# Antibody substitutions at an asparagine-centred site on a Romboutsia helix-turn-helix protein

An asparagine on a helix of the target, a helix-turn-helix protein from Romboutsia, marked the site studied here: it hydrogen-bonded to both CDR-H1 and CDR-H3 of the starting antibody Fv. Structures and outcomes alike were computed, so every verdict came from a predicted interface and none from an assay.

Target sequence: MGLRILKSKRALFGLTQVKVANMMGMNTKTYNLKENGRVDFSLEEVVKISKVLNLNIKEVNEIFLNLDIEN

Starting Fv: VH: QVQLVQSGAEVKKPGASVKVSCKASGYTFTYYGISWVRQAPGQGLEWMGWIAPLFGSTSYNQKLQGRVTMTTDTSTSTAYMELRSLRSDDTAVYYCARSSDESVGSFEYWGQGTLVTVSS VL: DIVMTQSPDSLAVSLGERATINCKSSQSLYDEDLNINDLTWYQQKPGQPPKLLIYWADTRASGVPDRFSGSGSGTDFTLTISSLQAEDVAVYYCQSDYDTPFTFGQGTKLEIK

Structure prediction before any mutation:
């Protein structure tokens, strides 16, 4: 669900999966599995991908965490 | 034009260390991983590991048993490979190589190679 | 680690004839999600670094002549040179890029008969 948002954000930046995998120091196959939800991102990887894609905290929540944040 | 230029040949004694440099140009350095691949005289190719410059993330071939360290200097677009505790069977040409746009594990651009000779 | 085995170790082929080099992996290199095979071929001439020829088992890299083609799937792969030229004298390597460590075949030396 949120990984569709991740995929869209990556494409908006003009980055291929291979490019993001390169930047993160990750095998292309491993990145593909994570983006398609077959393997989870670690918290460290969430931080890295957030920096690559310039994600704000709201976007990180929508993509990875799905926390109910009540004000 | 993508170019990888390596440091010159080295002669070392067993037990010493060697550090080979690879200066990259013609592309955004932090967008691609750099692998190091070596080739002993008359032998095949051995992948030693890689480094992703943006975060300094590394992965090493375990056959090297912790004797290798890969680093980068992003201000000079230069990658380094240091091999410690040299043995005579470390005599090889050492290449740096940049990943292709199609796969992290396929290497489209290669440095000219650096001969490291380990002899007593 | 994925073991890559090439055959033959060397071959001699007449100019203009077909050369065939085989590569076998110890496990499947097929990626179901990407529908590709993580197999790469390189050419290496004496005193030079390897040159990328084929990626994804069957796709020619930029600038590689049409006479080079790759085929195969899973564990069995083939590099074919349809009409051998003098400049094709080299050692050819297959490589798994399925997972780390990335591993190479032992190489196949191609000579003119």
């Amino acid at each position: 669900m949120g990984l569709r948002i991740l995929k869209s954000k990556r494409a908006l930046f003009g980055l291929t999966q291979v490019k993001v995998a390169n930047m993160m120091g990750m095998n292309t196959k491993t990145y593909n599995l994570k983006e398609n939800g077959r393997v989870d991102f670690s918290l460290e990887e969430v931080v890295k991908i957030s920096k690559v894609l310039n994600l704000n905290i709201k976007e990180v929540n929508e993509i990875f965490l799905n926390l109910d944040i009540e004000n | 034009q993508v170019q990888l230029v390596q440091s010159g040949a080295e002669v070392k004694k067993p037990g010493a260390s060697v550090k080979v440099s690879c200066k990259a140009s013609g592309y955004t350095f932090t967008y691609y991983g750099i692998s190091w691949v070596r080739q002993a005289p008359g032998q095949g190719l051995e992948w030693m590991g890689w480094i992703a410059p943006l975060f300094g993330s590394t992965s090493y071939n375990q056959k090297l048993q912790g004797r290798v360290t890969m680093t980068t200097d992003t201000s000079t677009s230069t990658a380094y490979m240091e091999l410690r505790s040299l043995r005579s069977d470390d005599t090889a040409v050492y290449y740096c190589a940049r990943s292709s746009d199609e796969s992290v594990g396929s290497f489209e651009y290669w440095g000219q190679g650096t001969l490291v000779t380990v002899s007593s | 680690d994925i073991v890559m085995t090439q055959s033959p170790d060397s071959l001699a082929v007449s100019l203009g004839e077909r050369a065939t080099i085989n590569c076998k992996s110890s496990q499947s290199l097929y990626d179901e999600d990407l529908n590709i095979n993580d197999l790469t071929w390189y050419q290496q001439k004496p005193g030079q670094p390897p040159k990328l020829l084929i990626y994804w088992a069957d796709t020619r890299a930029s600038g590689v002549p049409d006479r080079f083609s790759g085929s195969g799937s899973g564990t069995d792969f083939t590099l074919t040179i349809s009409s051998l030229q003098a400049e094709d004298v080299a050692v050819y390597y297959c490589q798994s890029d399925y997972d780390t460590p990335f591993t190479f075949g032992q190489g196949t030396k191609l000579e003119i008969k």

Numbering runs sequentially along each chain, and antibody residues are labelled heavy or light. The asparagine, target N22, preceded a loop spanning G25 to N27. The heavy chain covered this stretch and target K19, K48 and K51, while the light chain reached target N27, K29, N32 and R38. Each round modified the best design so far, called the parent sequence.

## 1. Heavy V104L and light L34V

Heavy V104L with light L34V gave a far poorer predicted binder. In the parent sequence, heavy V104 in CDR-H3 rested against target A21, N22 and T28, its backbone hydrogen-bonded to T28, while light L34 in CDR-L1 met target N32. The variant could not be placed reliably on the target, and neither substitution could be blamed separately.

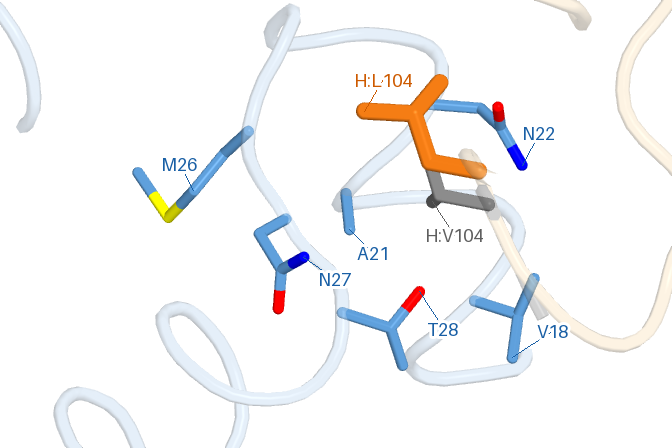
Heavy V104L near target A21, N22 and T28, with the old side chain gray, the new one orange and target residues blue. Each close-up shows one of several predicted models, with close polar atoms joined by dashes; the text counts only contacts that most of the models share.

## 2. Heavy F55M and light F102R

Predicted affinity fell sharply with heavy F55M and light F102R. Heavy F55 in CDR-H2 had lain against target K48, K51 and V52, and light F102 in CDR-L3 had grazed target N27. No dependable binding arrangement emerged. Losing either ring, or adding positive charge near a lysine-rich surface, may have been responsible.

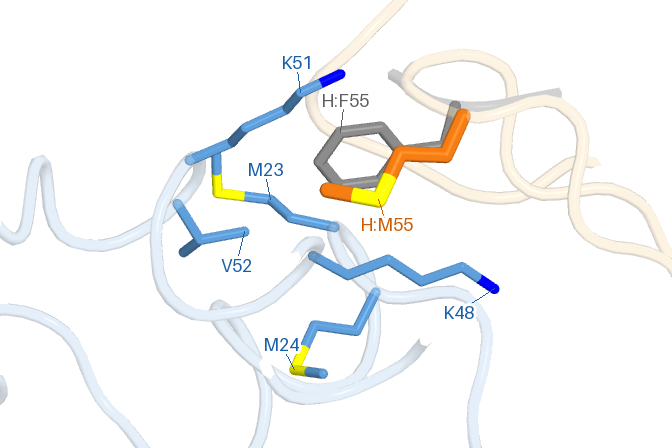
Heavy F55M beside target K48, K51 and V52.

## 3. Heavy Y32F and light D31S

Heavy Y32F and light D31S left the modelled interaction about the same and were not kept. Phenylalanine in CDR-H1 lay against target K19 as tyrosine had, whereas serine in CDR-L1 gave up a salt bridge to target K29 and only brushed it. Neither the tyrosine hydroxyl nor that salt bridge appeared essential.

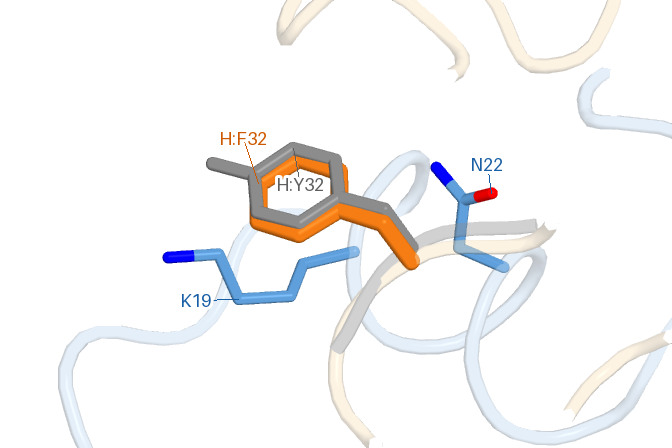
Heavy Y32F with target K19 and N22.

## 4. Heavy V104P and light I36N

The modelled interaction became much weaker with heavy V104P and light I36N. Light I36 in CDR-L1 had made no lasting target contact, and the variant's placement was uncertain. Proline restricts the backbone and lacks an amide hydrogen, so it may have disrupted the bond from heavy V104 to target T28, although the light substitution could also have contributed.

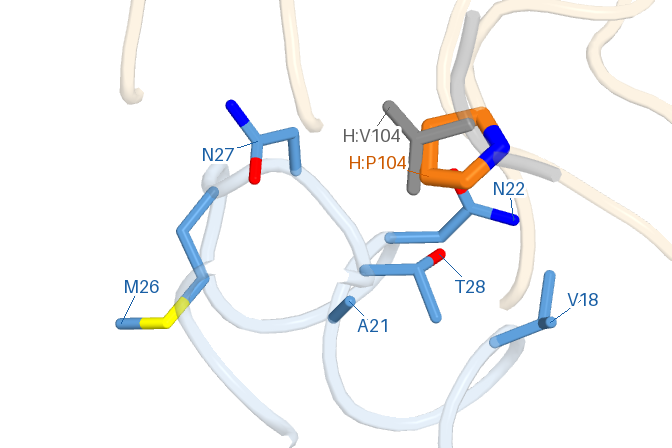
Heavy V104P near target A21, N22 and T28.

## 5. Heavy F55Y

Predicted affinity held steady with heavy F55Y, so the parent sequence stayed. The ring still lay along target K48 and K51, gaining a hydrogen bond to the K48 backbone but losing its packing against V52. Either aromatic residue seemed to suit the hydrocarbon stems of these lysines.

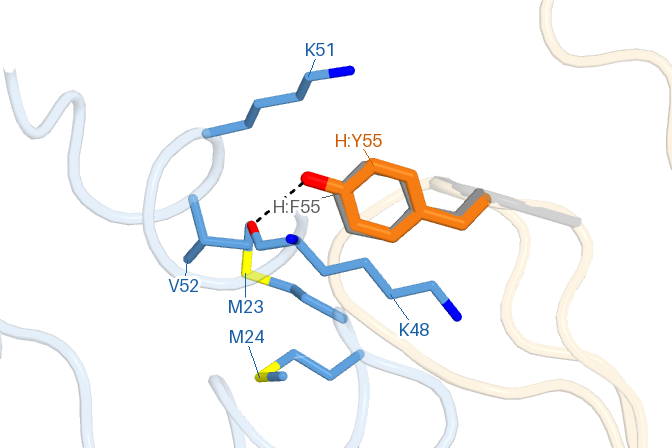
Heavy F55Y beside target K48, K51 and V52.

## 6. Heavy Y31E and heavy S57T

Heavy Y31E together with heavy S57T produced a far better predicted binder, which became the parent sequence. In CDR-H1, tyrosine had leaned on target K19 and M23; glutamate stayed against K19 and formed a salt bridge with it. In CDR-H2, threonine kept serine's hydrogen bond to target K48, added one to the M24 backbone and fitted against G25. Charge pairing and threonine's extra methyl group were both plausible contributors, but their effects were not separated.

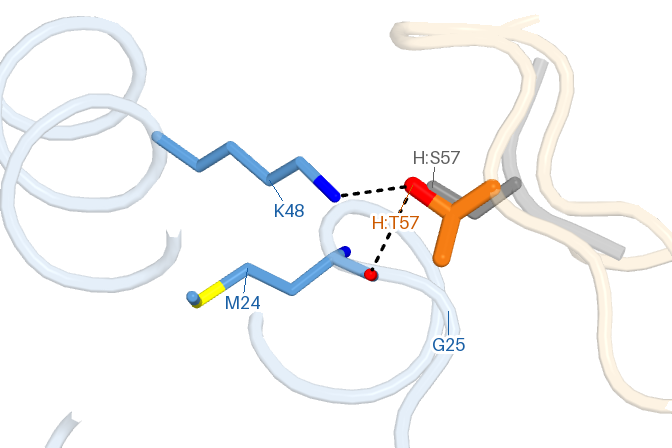
Heavy S57T with target M24, G25 and K48.

## 7. Heavy D101N and light L34P

Combining heavy D101N with light L34P made no appreciable difference to predicted affinity, and neither was retained. Heavy position 101 in CDR-H3 remained at the fringe of target V18 and K19, and proline lost a faint contact with target N32. Light D33 exchanged its salt bridge with target R38 for a hydrogen bond to N36. Heavy V104 gained contact with target N27 and light Y98 bonded to target K29, so gains may have offset losses.

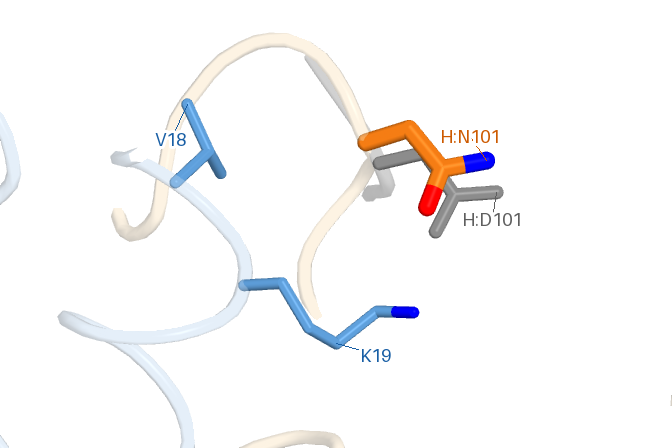
Heavy D101N near target V18 and K19.

## 8. Heavy Y32L and heavy E102K

Heavy Y32L and heavy E102K greatly weakened the modelled interaction. Leucine settled against target N22 instead of K19, while heavy position 102 in CDR-H3 only skimmed target V18 before and after. Around target N27, contacts passed from heavy W50 and light Y98 to heavy V104 and light D99. Either the lost ring or the charge reversal near a basic surface could have explained the decline.

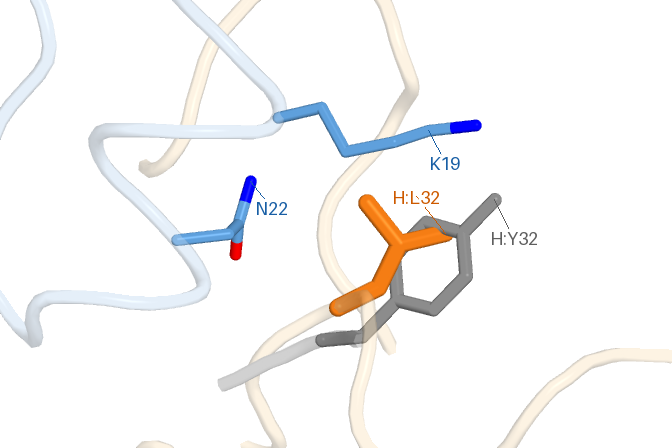
Heavy Y32L with target K19 and N22.

## 9. Heavy W50D

With heavy W50D, predicted affinity fell steeply. The CDR-H2 tryptophan had covered target G25, M26 and N27, whereas aspartate made no persistent contact. The backbone bond from light Y98 to target N27 also disappeared, though heavy V104 gained contact there. A short, charged side chain apparently could not replace a broad ring against this loop.

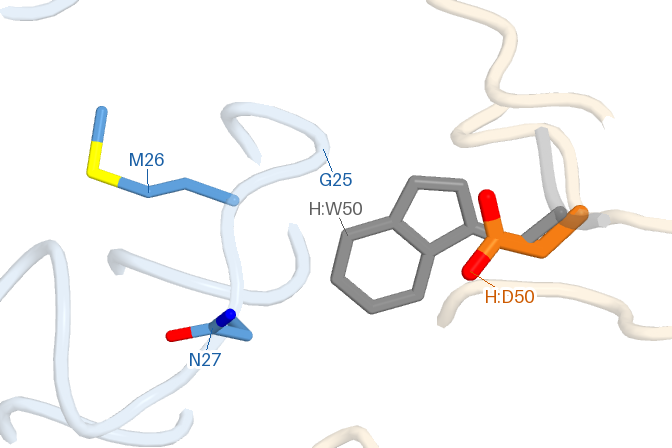
Heavy W50D beside target G25, M26 and N27.

## 10. Heavy Y32L

Heavy Y32L alone yielded a much poorer predicted binder. Leucine again lay against target N22 in place of K19, and heavy V104 lost its backbone bond to target T28. The decline in round 8 therefore did not require the charge reversal. Since phenylalanine had been tolerated, the position seemed to need an aromatic ring along target K19.

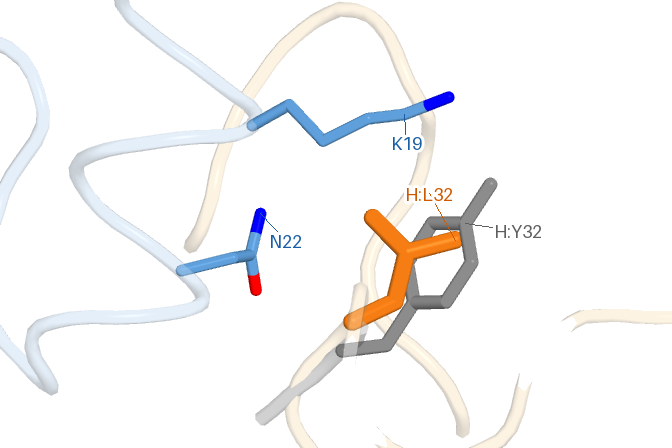
Heavy Y32L near target K19 and N22.

## 11. Light T100D

Light T100D left predicted affinity essentially unchanged and was not adopted. Threonine in CDR-L3 had no consistent target contact, and aspartate only just reached target N27. Contacts with N27 shifted from heavy W50 and light Y98 to heavy V104 and light D99, as in round 8, suggesting that this rearrangement cost little in itself.

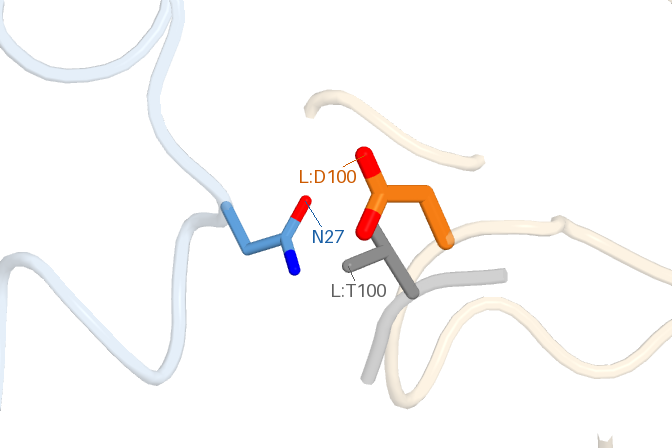
Light T100D near target N27.

## 12. Light F102Y

The modelled interaction grew stronger with light F102Y, which joined the parent sequence. Phenylalanine already rested against target N27, and tyrosine preserved that contact while adding a hydrogen bond. The gain probably came from the new hydroxyl, a suitable partner for the polar asparagine.

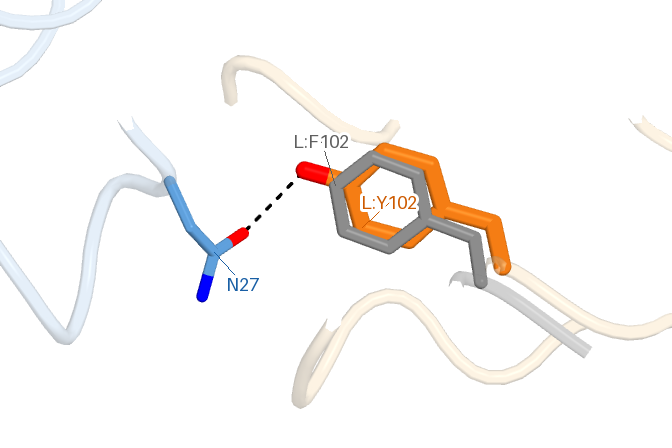
Light F102Y beside target N27.

## 13. Heavy G33R

Heavy G33R caused a large fall in predicted affinity. Arginine kept the CDR-H1 glycine's backbone bond to target N22, added hydrogen bonds to A21, N22 and M26, and pressed against G25. However, heavy W50 lost contact with target M26 and N27, and heavy V104 lost its bond to target T28. The bulky side chain seemed to win its contacts by displacing more valuable ones.

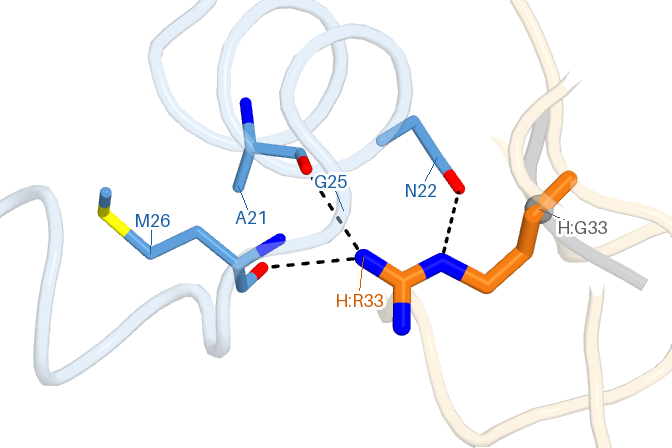
Heavy G33R among target A21, N22, G25 and M26.

## 14. Heavy A52Y

The heavy A52Y variant was a far poorer predicted binder. Alanine in CDR-H2 had sat just within reach of target N22 through G25, and with tyrosine no reliable complex was obtained. The alanine's faint contacts probably reflected a tight space with no room for a ring.

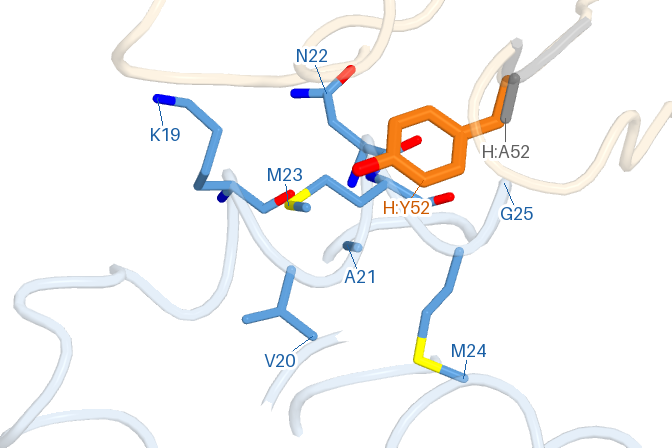
Heavy A52Y laid onto the earlier design's pose, with target K19 through G25.

## 15. Heavy S99N and heavy S106I

Predicted affinity rose with heavy S99N and heavy S106I, and both CDR-H3 substitutions were carried forward. Asparagine hydrogen-bonded to target N22 as serine had, and heavy position 106 made no stable target contact in either form. Nearby, heavy S103 gained a bond to target T28, heavy V104 reached target N27, and heavy W50 traded target N27 for N22. The benefit may thus have come from a reseated loop, though neither substitution was tested alone.

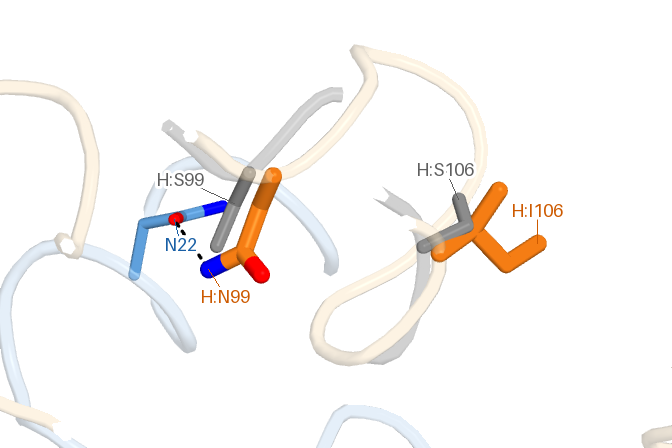
Heavy S99N and heavy S106I with target N22.

## 16. Heavy D101I

Heavy D101I weakened the modelled interaction. Both side chains made only glancing contact with target V18, so the contacts did not explain the result. Given that asparagine had been tolerated, polarity may have mattered more here than charge.

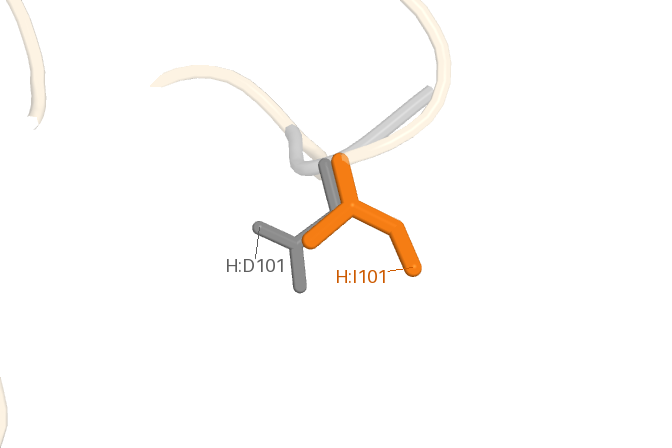
Heavy D101I, with no target residue close enough to be drawn.

## 17. Heavy Y32R and heavy G33P

Heavy Y32R with heavy G33P lowered predicted affinity substantially. In the parent sequence, the tyrosine lay against target K19 and the glycine backbone bonded to target N22; the variant had no trustworthy placement. Arginine may have repelled the lysine, and proline may have prevented the backbone bond, but the two effects could not be distinguished.

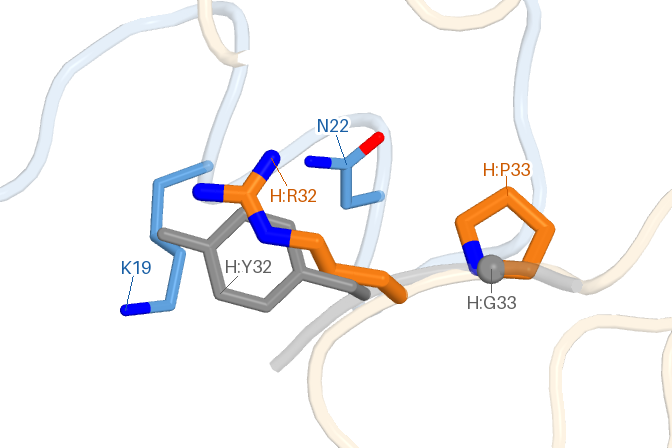
Heavy Y32R and heavy G33P near target K19 and N22.

## The final design and the target's preferences

The best design came from round 15 and carried heavy Y31E, S57T, S99N and S106I with light F102Y. It was a far better predicted binder than the starting Fv, and its interface was modelled with confidence.

Final Fv: VH: QVQLVQSGAEVKKPGASVKVSCKASGYTFTEYGISWVRQAPGQGLEWMGWIAPLFGTTSYNQKLQGRVTMTTDTSTSTAYMELRSLRSDDTAVYYCARNSDESVGIFEYWGQGTLVTVSS VL: DIVMTQSPDSLAVSLGERATINCKSSQSLYDEDLNINDLTWYQQKPGQPPKLLIYWADTRASGVPDRFSGSGSGTDFTLTISSLQAEDVAVYYCQSDYDTPYTFGQGTKLEIK

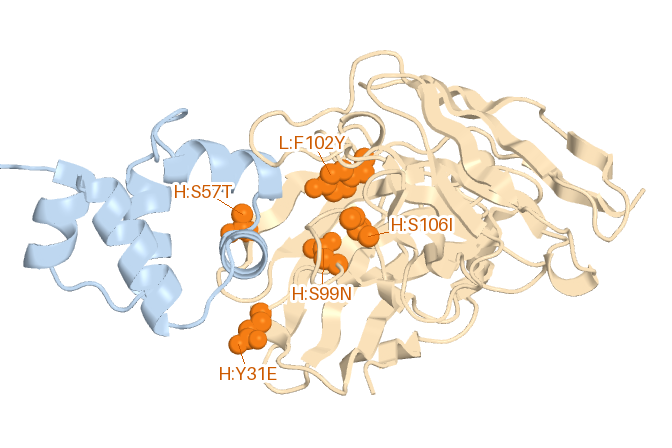
The whole final complex, with the target pale blue, the binder pale orange and side chains that differ from the start as orange spheres.

The predictions favored polar partners for the target's asparagines: the heavy G33 backbone and heavy N99 for target N22, and light Y102 for target N27. They also favored aromatic rings around this centre, with tryptophan at heavy 50 over the target loop, and tyrosine or phenylalanine at heavy 32 and 55 along the target lysines. Glutamate at heavy 31 and threonine at heavy 57 helped as a pair, as did asparagine at heavy 99 and isoleucine at heavy 106. Heavy V104, whose backbone held target T28, appeared worth preserving, although it was replaced only alongside other substitutions.

The predictions disfavored bulky side chains at heavy 33 and 52, loss of the rings at heavy 32 and 50, and a hydrophobic isoleucine at heavy 101. Every variant that introduced arginine or lysine against this basic surface also fared much worse, though charge was never isolated from size or from accompanying substitutions.